Student: What is the target, and where does the binder sit on it?

Tutor: It is a GntR C-terminal domain-containing protein from Bacillaceae. The site combines an arginine-rich helix near the start of the chain, neighboring hydrophobic strands and a later helix bearing several charges.

Student: Here is the target sequence: MSRGPIRESLRILNQEGLVTYYPRRGMFVTSLEKADINEIYDIRLALEKIAVELGFSFITEDTLQTQMKLVEDMKVNSQENRKDKLVELDLQFHETIVRLPGYARLLNTWASYNALIELIFAKVFELNVESGEDISENHEKLVQALIKEDKKAFIQELEDHYMTAKQNLLHIW

And here is the starting design, a 65-residue minibinder: MILARVMKKMLLELLSSGNIKVSKKVLEEFKDFRGNNLEDLFIKLMKKYPDTFEKKEKEIEEEEK

The two are predicted to dock like this:
């Protein structure tokens, strides 16, 4: 295998944020510090709050069924210790929220952080420690808030969701 | 493009180090990869473990069905 295809692939991963280019050194895995965790989670929360403020009225029964299915899948995969699947389910759950207003730039901006979330999950798995409450239970709280059809209450639950996740990550990081 | 997805999946599995999807041989040889130039790392991986790349490609194709 020549270096050309590998270089092109690393360029794609660099654009996603998974890898970082250093002049004269090349491509390395992106390194995240506690300050980066704070920043990433604060920005994601802000973007998701914008999505909820603008799109809460677009929530349908299909939206609820999608989120319920994702929480059930989180529960099953957590019990089966399928850690690789859990990050995918987390991203899908939050993407459903972000899609609500139909703002392409909002979605693209939010999605630009996904590789960093994948890195965070991978680090948690490497550390081989519990990061807090069960992922399915945390997301069940959000589903229950959606069922109540109260935008303000859902935003509060989303803020609590992100605060809990961030504090747990900073504790183990 | 498919190579980028294979490399991403392999990289994330290596980062988690406790993931049973990556072979023990690959984990042992590349456990210190955070400090390595990734171009050199993947050149070495493809040369030593080409079957691992092919298996990962098939896994990605199955997931997309």
């Amino acid at each position: 295998m020549s270096r050309g295809p590998i270089r092109e692939s690393l360029r794609i991963l660099n654009q996603e944020g998974l890898v970082t280019y250093y002049p004269r050194r090349g491509m390395f895995v992106t390194s995240l510090e506690k300050a980066d965790i704070n920043e990433i989670y604060d920005i994601r929360l802000a973007l998701e709050k914008i999505a909820v403020e603008l799109g809460f009225s677009f929530i349908t029964e299909d939206t609820l069924q999608t989120q319920m299915k994702l929480v059930e899948d989180m529960k099953v995969n957590s019990q089966e210790n399928r850690k690789d699947k859990l990050v995918e389910l987390d991203l899908q759950f939050h993407e459903t929220i972000v899609r609500l207003p139909g703002y392409a730039r909002l979605l693209n901006t939010w999605a630009s952080y996904n590789a960093l979330i994948e890195l965070i999950f991978a680090k948690v798995f490497e550390l081989n420690v519990e990061s807090g409450e069960d992922i399915s239970e945390n997301h069940e709280k959000l589903v229950q808030a959606l069922i109540k059809e109260d935008k303000k209450a859902f935003i509060q639950e989303l803020e609590d969701h992100y605060m809990t996740a961030k504090q747990n990550l900073l504790h183990i990081w | 493009m498919i190579l980028a997805r294979v490399m991403k999946k392999m990289l994330l599995e290596l980062l988690s180090s406790g993931n049973i999807k990556v072979s023990k041989k690959v984990l042992e040889e590349f456990k210190d990869f955070r400090g390595n130039n990734l171009e050199d790392l993947f050149i070495k991986l493809m040369k030593k473990y080409p079957d691992t790349f092919e298996k990962k490609e098939k896994e990605i194709e199955e997931e997309e069905k």

How do we judge a change?

Tutor: Each trial is compared with the best design so far, the template. All structures and shifts in binding are computed predictions, with no measurement to confirm them.

Student: What happens with Phe42→Ile, in the binder's third helix?

Tutor: It comes out behind in the prediction. Both side chains rest against the target's Ile6, but the smaller isoleucine may cover it less well. Elsewhere, binder Leu11 loses target Val29, and two new contacts apparently fail to compensate.

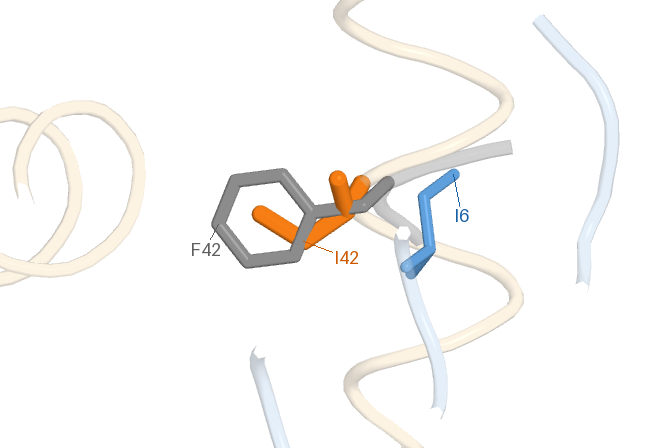
Phe42→Ile beside target Ile6, with the old side chain gray, the new one orange and target residues blue. Here and below, any dashes link polar atoms that lie close in one sampled model; only those that persist from model to model count as bonds in the text.

Student: And Leu38→Phe, in the same helix?

Tutor: That falls far behind. Leucine nestles among the target's Leu10, Val19, Met27, Phe28 and Val29. Phenylalanine keeps the backbone hydrogen bond to Met27 but stops packing against Leu10 and Met27, suggesting that a broad, rigid ring fits this hydrophobic patch poorly.

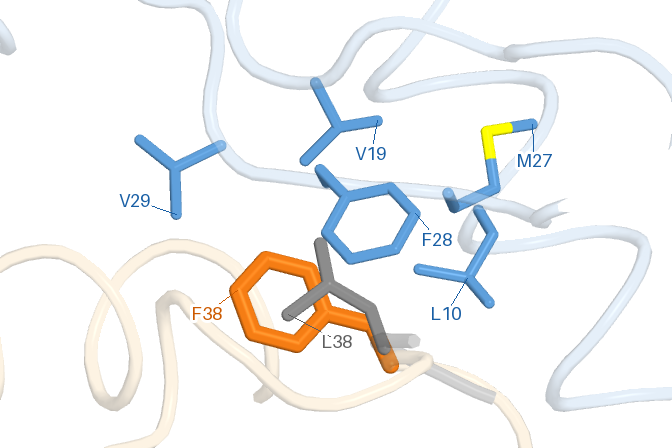
Leu38→Phe with target Leu10, Val19, Met27, Phe28 and Val29.

Student: What about Lys8→Arg, Arg34→Lys, Asn37→Ile and Glu39→Arg together?

Tutor: The variant lands far behind, and the prediction cannot place it reliably on the target. In the template, binder Glu39 forms salt bridges with target Arg3 and Arg7, so an arginine there might be repelled. But the other three positions also make salt bridges or a hydrogen bond, and no single change can be blamed.

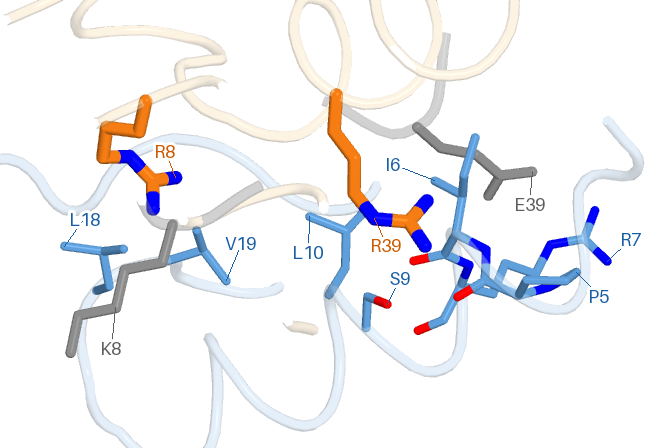
Lys8→Arg and Glu39→Arg laid onto the earlier design's pose, with target residues including Arg7, Leu10 and Leu18.

Student: How does Leu15→Gly, in the first helix, fare?

Tutor: It comes out about level, so the template stays. Leucine lies against target Val29, whereas glycine only grazes Ala122, Lys123 and Glu126. That leucine contact seems dispensable.

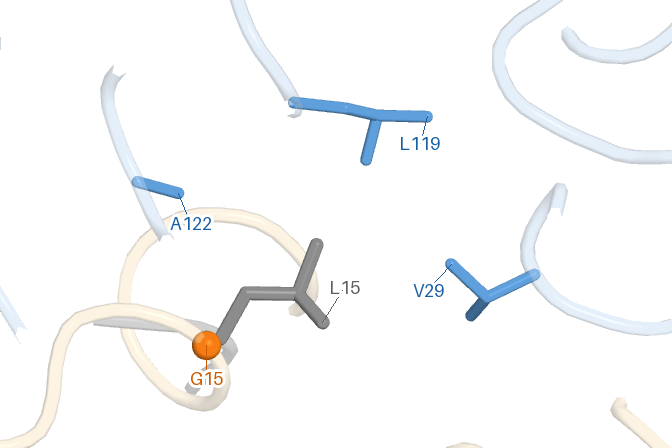
Leu15→Gly with target Val29, Leu119 and Ala122.

Student: And Asn36→Leu, in the loop before the third helix?

Tutor: The prediction hardly moves, and the change is not kept. Either residue just brushes the target's Met27 and Phe28, so the added hydrophobic surface probably finds little to cover.

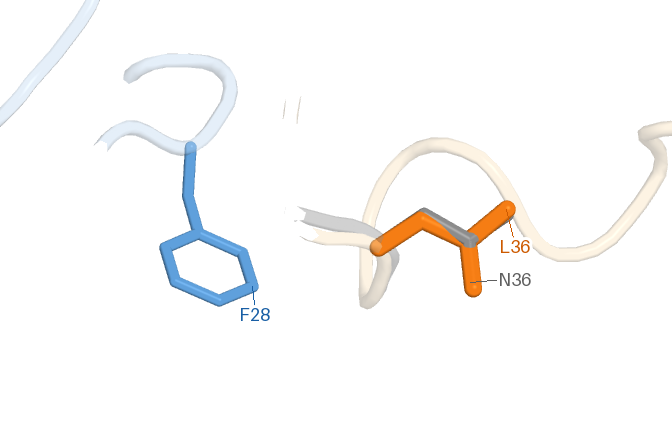
Asn36→Leu near target Phe28.

Student: What does Ser17→Gly do, in the loop after the first helix?

Tutor: It comes out ahead and becomes the template. Serine and glycine alike have only a glancing contact with target Glu126. Nearby, however, binder Asn19 gains a hydrogen bond to the backbone of target Phe125, Ile20 settles against target Asp84, and Lys21 no longer sits close to the like-charged target Arg82. Binder Lys8 does lose target Leu18. Glycine allows backbone angles that other residues resist, which may let the loop lie more comfortably.

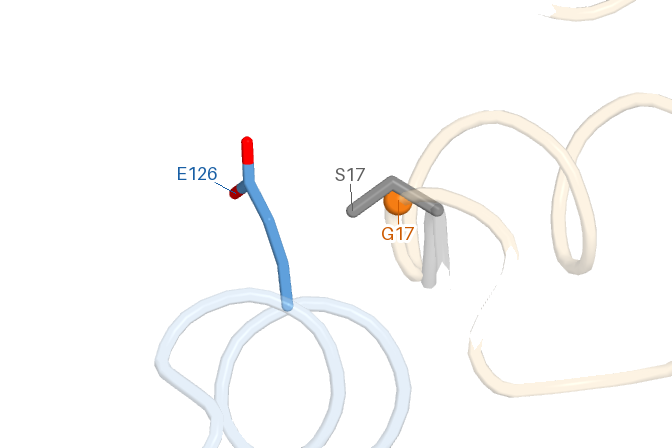
Ser17→Gly near target Glu126.

Student: How about combining Lys9→Arg, Ile20→Glu, Tyr49→His and Thr52→Asp?

Tutor: This set pulls ahead in the prediction, and all four changes join Gly17 in the template. None of the new residues holds a steady contact with the target, and the recently gained contacts at binder positions 19 and 20 disappear. Binder Lys8 and Leu12 now both lean on target Leu18, which may help, but the contacts neither explain the gain well nor single out one change.

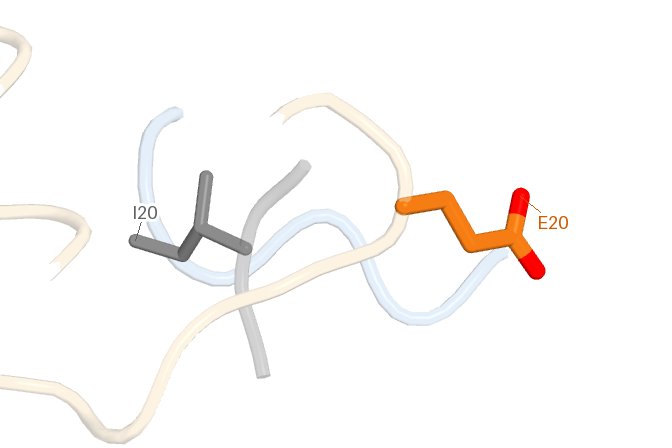
Ile20→Glu with the old binder laid onto the new pose and no target residue close enough to draw.

Student: What comes of Ala4→Ile, Met7→Gln, Leu12→Phe and Glu39→Tyr?

Tutor: They put the design far behind, with no trustworthy bound arrangement. In the template, Ala4 fits against target Ser9 and Ile12, Met7 against Ile6, Ser9 and Leu10, and Leu12 against Leu18 and Glu118. Extra bulk or polarity could disturb this face of the first helix. Glu39's charge goes too, so the cause remains open.

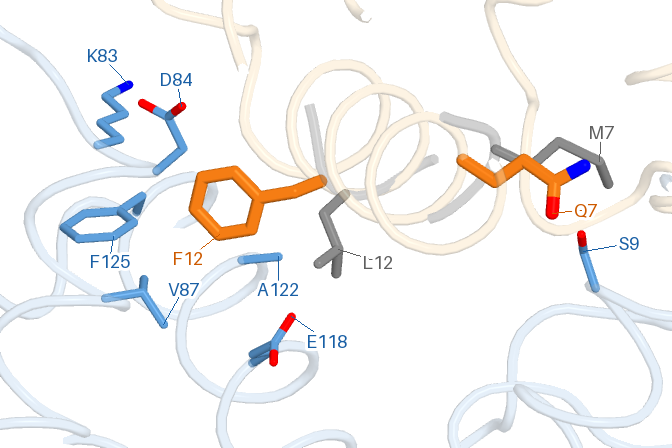
Leu12→Phe and Met7→Gln with target residues including Ser9, Asp84, Glu118 and Phe125.

Student: And Met1→Gln, Lys8→Glu, Leu11→Glu and Ser16→Val?

Tutor: Far behind is the prediction here, and where the binder would sit is uncertain. Lys8 normally pairs with the target's Glu16 and Glu118, which would tend to repel a glutamate. Position 11 also puts a charge where leucine touched target Val29. Both are plausible costs, though neither is separated from the changes at 1 and 16.

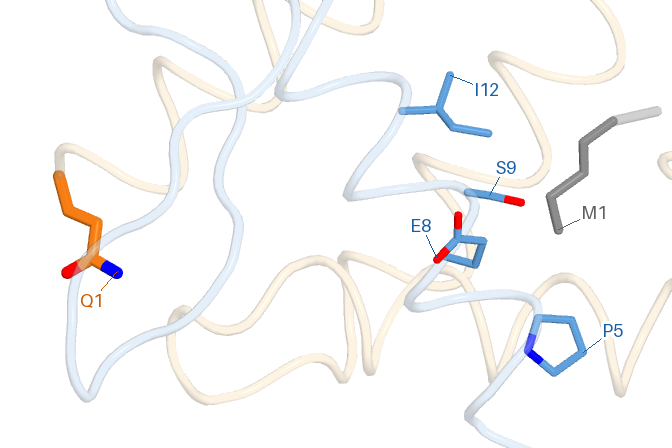
Met1→Gln laid onto the earlier design's pose, with target Pro5, Glu8, Ser9 and Ile12.

Student: What about Met1→Asp, Asn37→Asp, Ile43→Glu and Ile60→Val?

Tutor: The combination comes out behind. Asp1 gives up methionine's packing on target Pro5, Glu8, Ser9 and Ile12, and Glu43 lacks isoleucine's hold on Arg3 and Ile6. Position 37 moves its hydrogen bond from the backbone of target Arg25 to that of Met27, while position 60 stays off the interface. Lost hydrophobic packing is a reasonable explanation, but it cannot be assigned to one change.

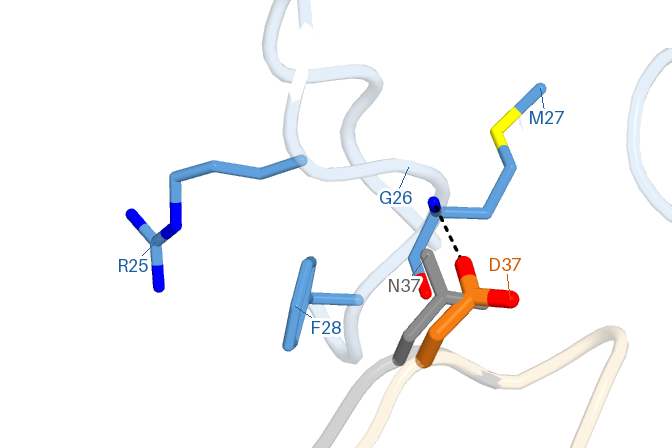
Asn37→Asp with target Arg25, Gly26, Met27 and Phe28.

Student: How does Leu41→Ile, in the third helix, compare?

Tutor: It trails the template. Neither residue steadily touches the target, yet binder Leu12 loses target Leu18, and Ser16 loses its backbone hydrogen bond to target Glu126. Isoleucine branches closer to the backbone and might alter how the binder's helices pack together.

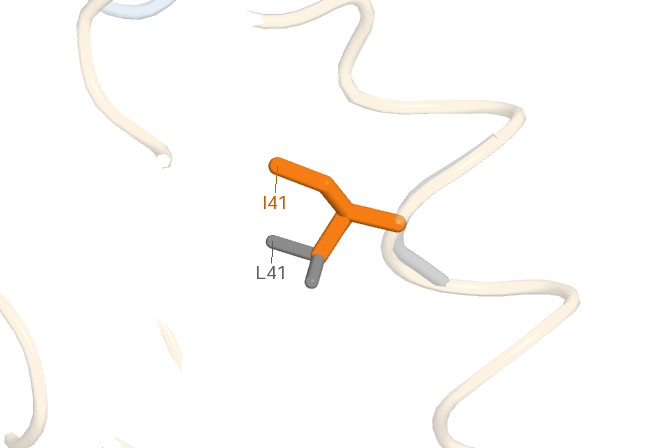
Leu41→Ile, with no target residue close enough to draw.

Student: And Ala4→Val, Lys8→Asn, Leu15→Trp and Lys21→Ser?

Tutor: Together they drop far behind in the prediction. Trp15 reaches target Leu119 and Ala122 as well as Val29, Val4 adds Leu13, and Ser21 removes a positive charge from near Arg82. However, Asn8 trades the salt bridges to target Glu16 and Glu118 for a hydrogen bond to Glu118, and binder Leu11 and Leu12 lose Val29 and Leu18, respectively. Weaker charge pairing or crowding of the helix could be responsible.

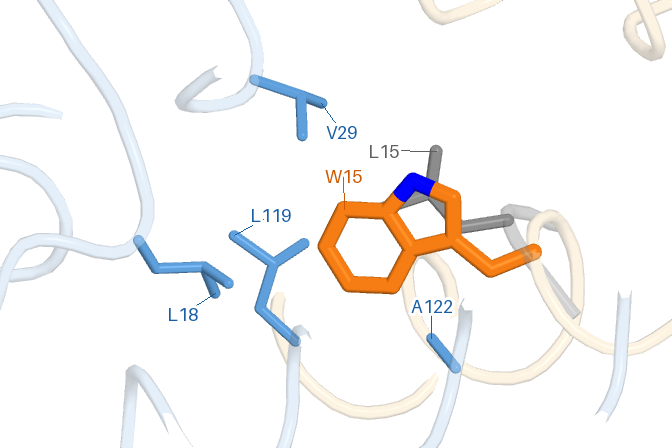
Leu15→Trp with target Leu18, Val29, Leu119 and Ala122.

Student: What does Glu39→Tyr do by itself?

Tutor: It comes out roughly even and is not adopted. The salt bridges to target Arg3 and Arg7 vanish, but tyrosine lies against both arginines, Ile6 and Leu10, and hydrogen bonds to Arg7. Wider packing seems to replace the charge pairing. This change alone therefore does not account for the setback of the earlier set containing it.

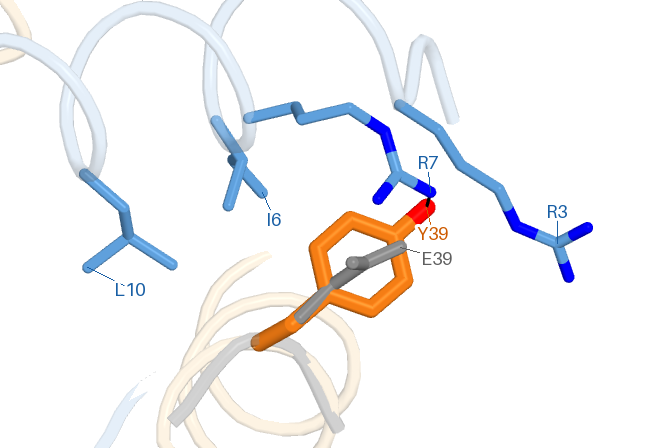
Glu39→Tyr with target Arg3, Ile6, Arg7 and Leu10.

Student: And Lys65→Gln, at the binder's C-terminus?

Tutor: Predicted binding stays about the same, as fits a position where neither residue has a lasting contact with the target. The template keeps its lysine.

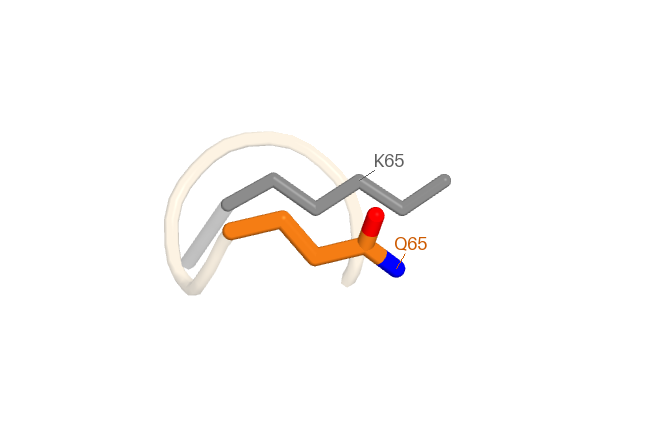
Lys65→Gln, with no target residue near enough to be shown.

Student: What about Asp40→Lys, in the third helix?

Tutor: The prediction puts it behind. Aspartate forms a salt bridge with target Arg3, whereas lysine finds no steady partner. Reversing the charge beside this arginine-rich helix probably explains the loss, though binder Arg9 also ends up near the like-charged target Arg82.

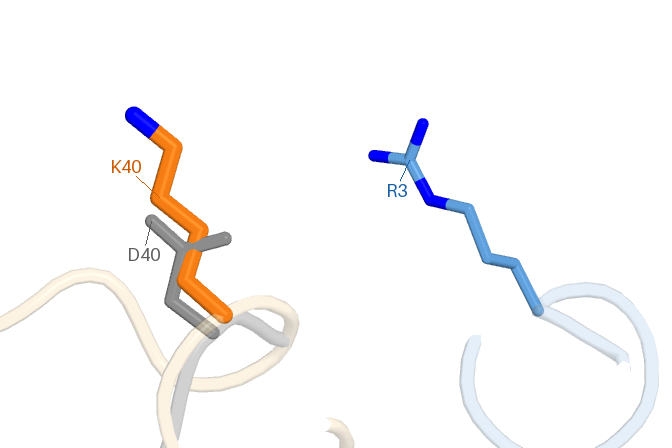
Asp40→Lys with target Arg3.

Student: How does Met7→Leu, in the first helix, turn out?

Tutor: It is neither ahead nor behind, and methionine stays. Leucine keeps target Ile6 but loses Ser9 and Leu10. Binder Phe42 picks up Leu10, which may make up the difference.

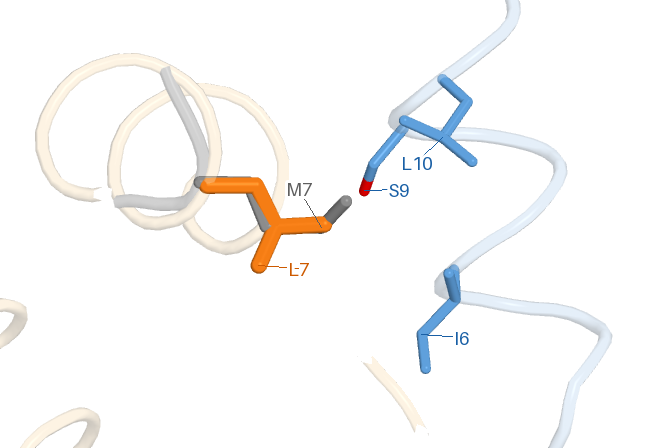
Met7→Leu with target Ile6, Ser9 and Leu10.

Student: Which design is best overall?

Tutor: The template carrying Ser17→Gly, Lys9→Arg, Ile20→Glu, Tyr49→His and Thr52→Asp. It comes out far ahead of the start, with a confidently predicted interface.

Its sequence is: MILARVMKRMLLELLSGGNEKVSKKVLEEFKDFRGNNLEDLFIKLMKKHPDDFEKKEKEIEEEEK

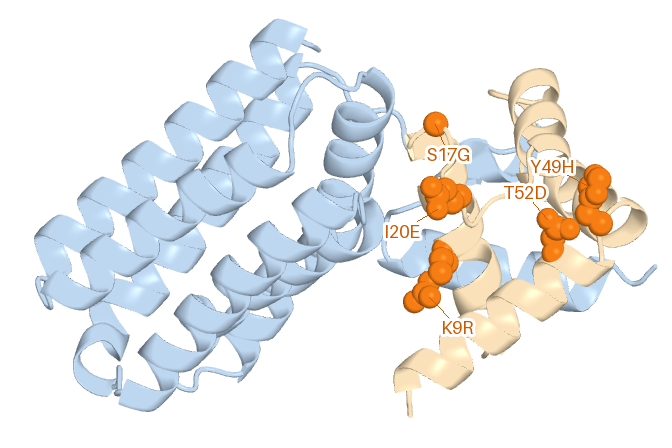
The final complex, with the target pale blue, the binder pale orange and side chains that differ from the start as orange spheres.

Student: So what does this target want from a binder?

Tutor: The predictions favor hydrophobic packing from the first and third helices, flanked by matching charges. Binder position 38 does better with leucine than phenylalanine in the patch around target Leu10 and Met27, while position 42 prefers phenylalanine to isoleucine against Ile6. Position 40 favors an acid facing target Arg3. Position 39 accepts glutamate or tyrosine, and position 7 methionine or leucine.

Evidence from combined changes is less certain, but supports a small Ala4, hydrophobic side chains at 1, 11, 12 and 43, and Lys8 between target Glu16 and Glu118. Away from the main contacts, glycine at 17 and leucine at 41 are favored, while the changes tried alone at 15, 36 and 65 matter little. The predictions argue against positive charges facing the target's arginines, acids in place of hydrophobic contacts, and added bulk that displaces existing packing.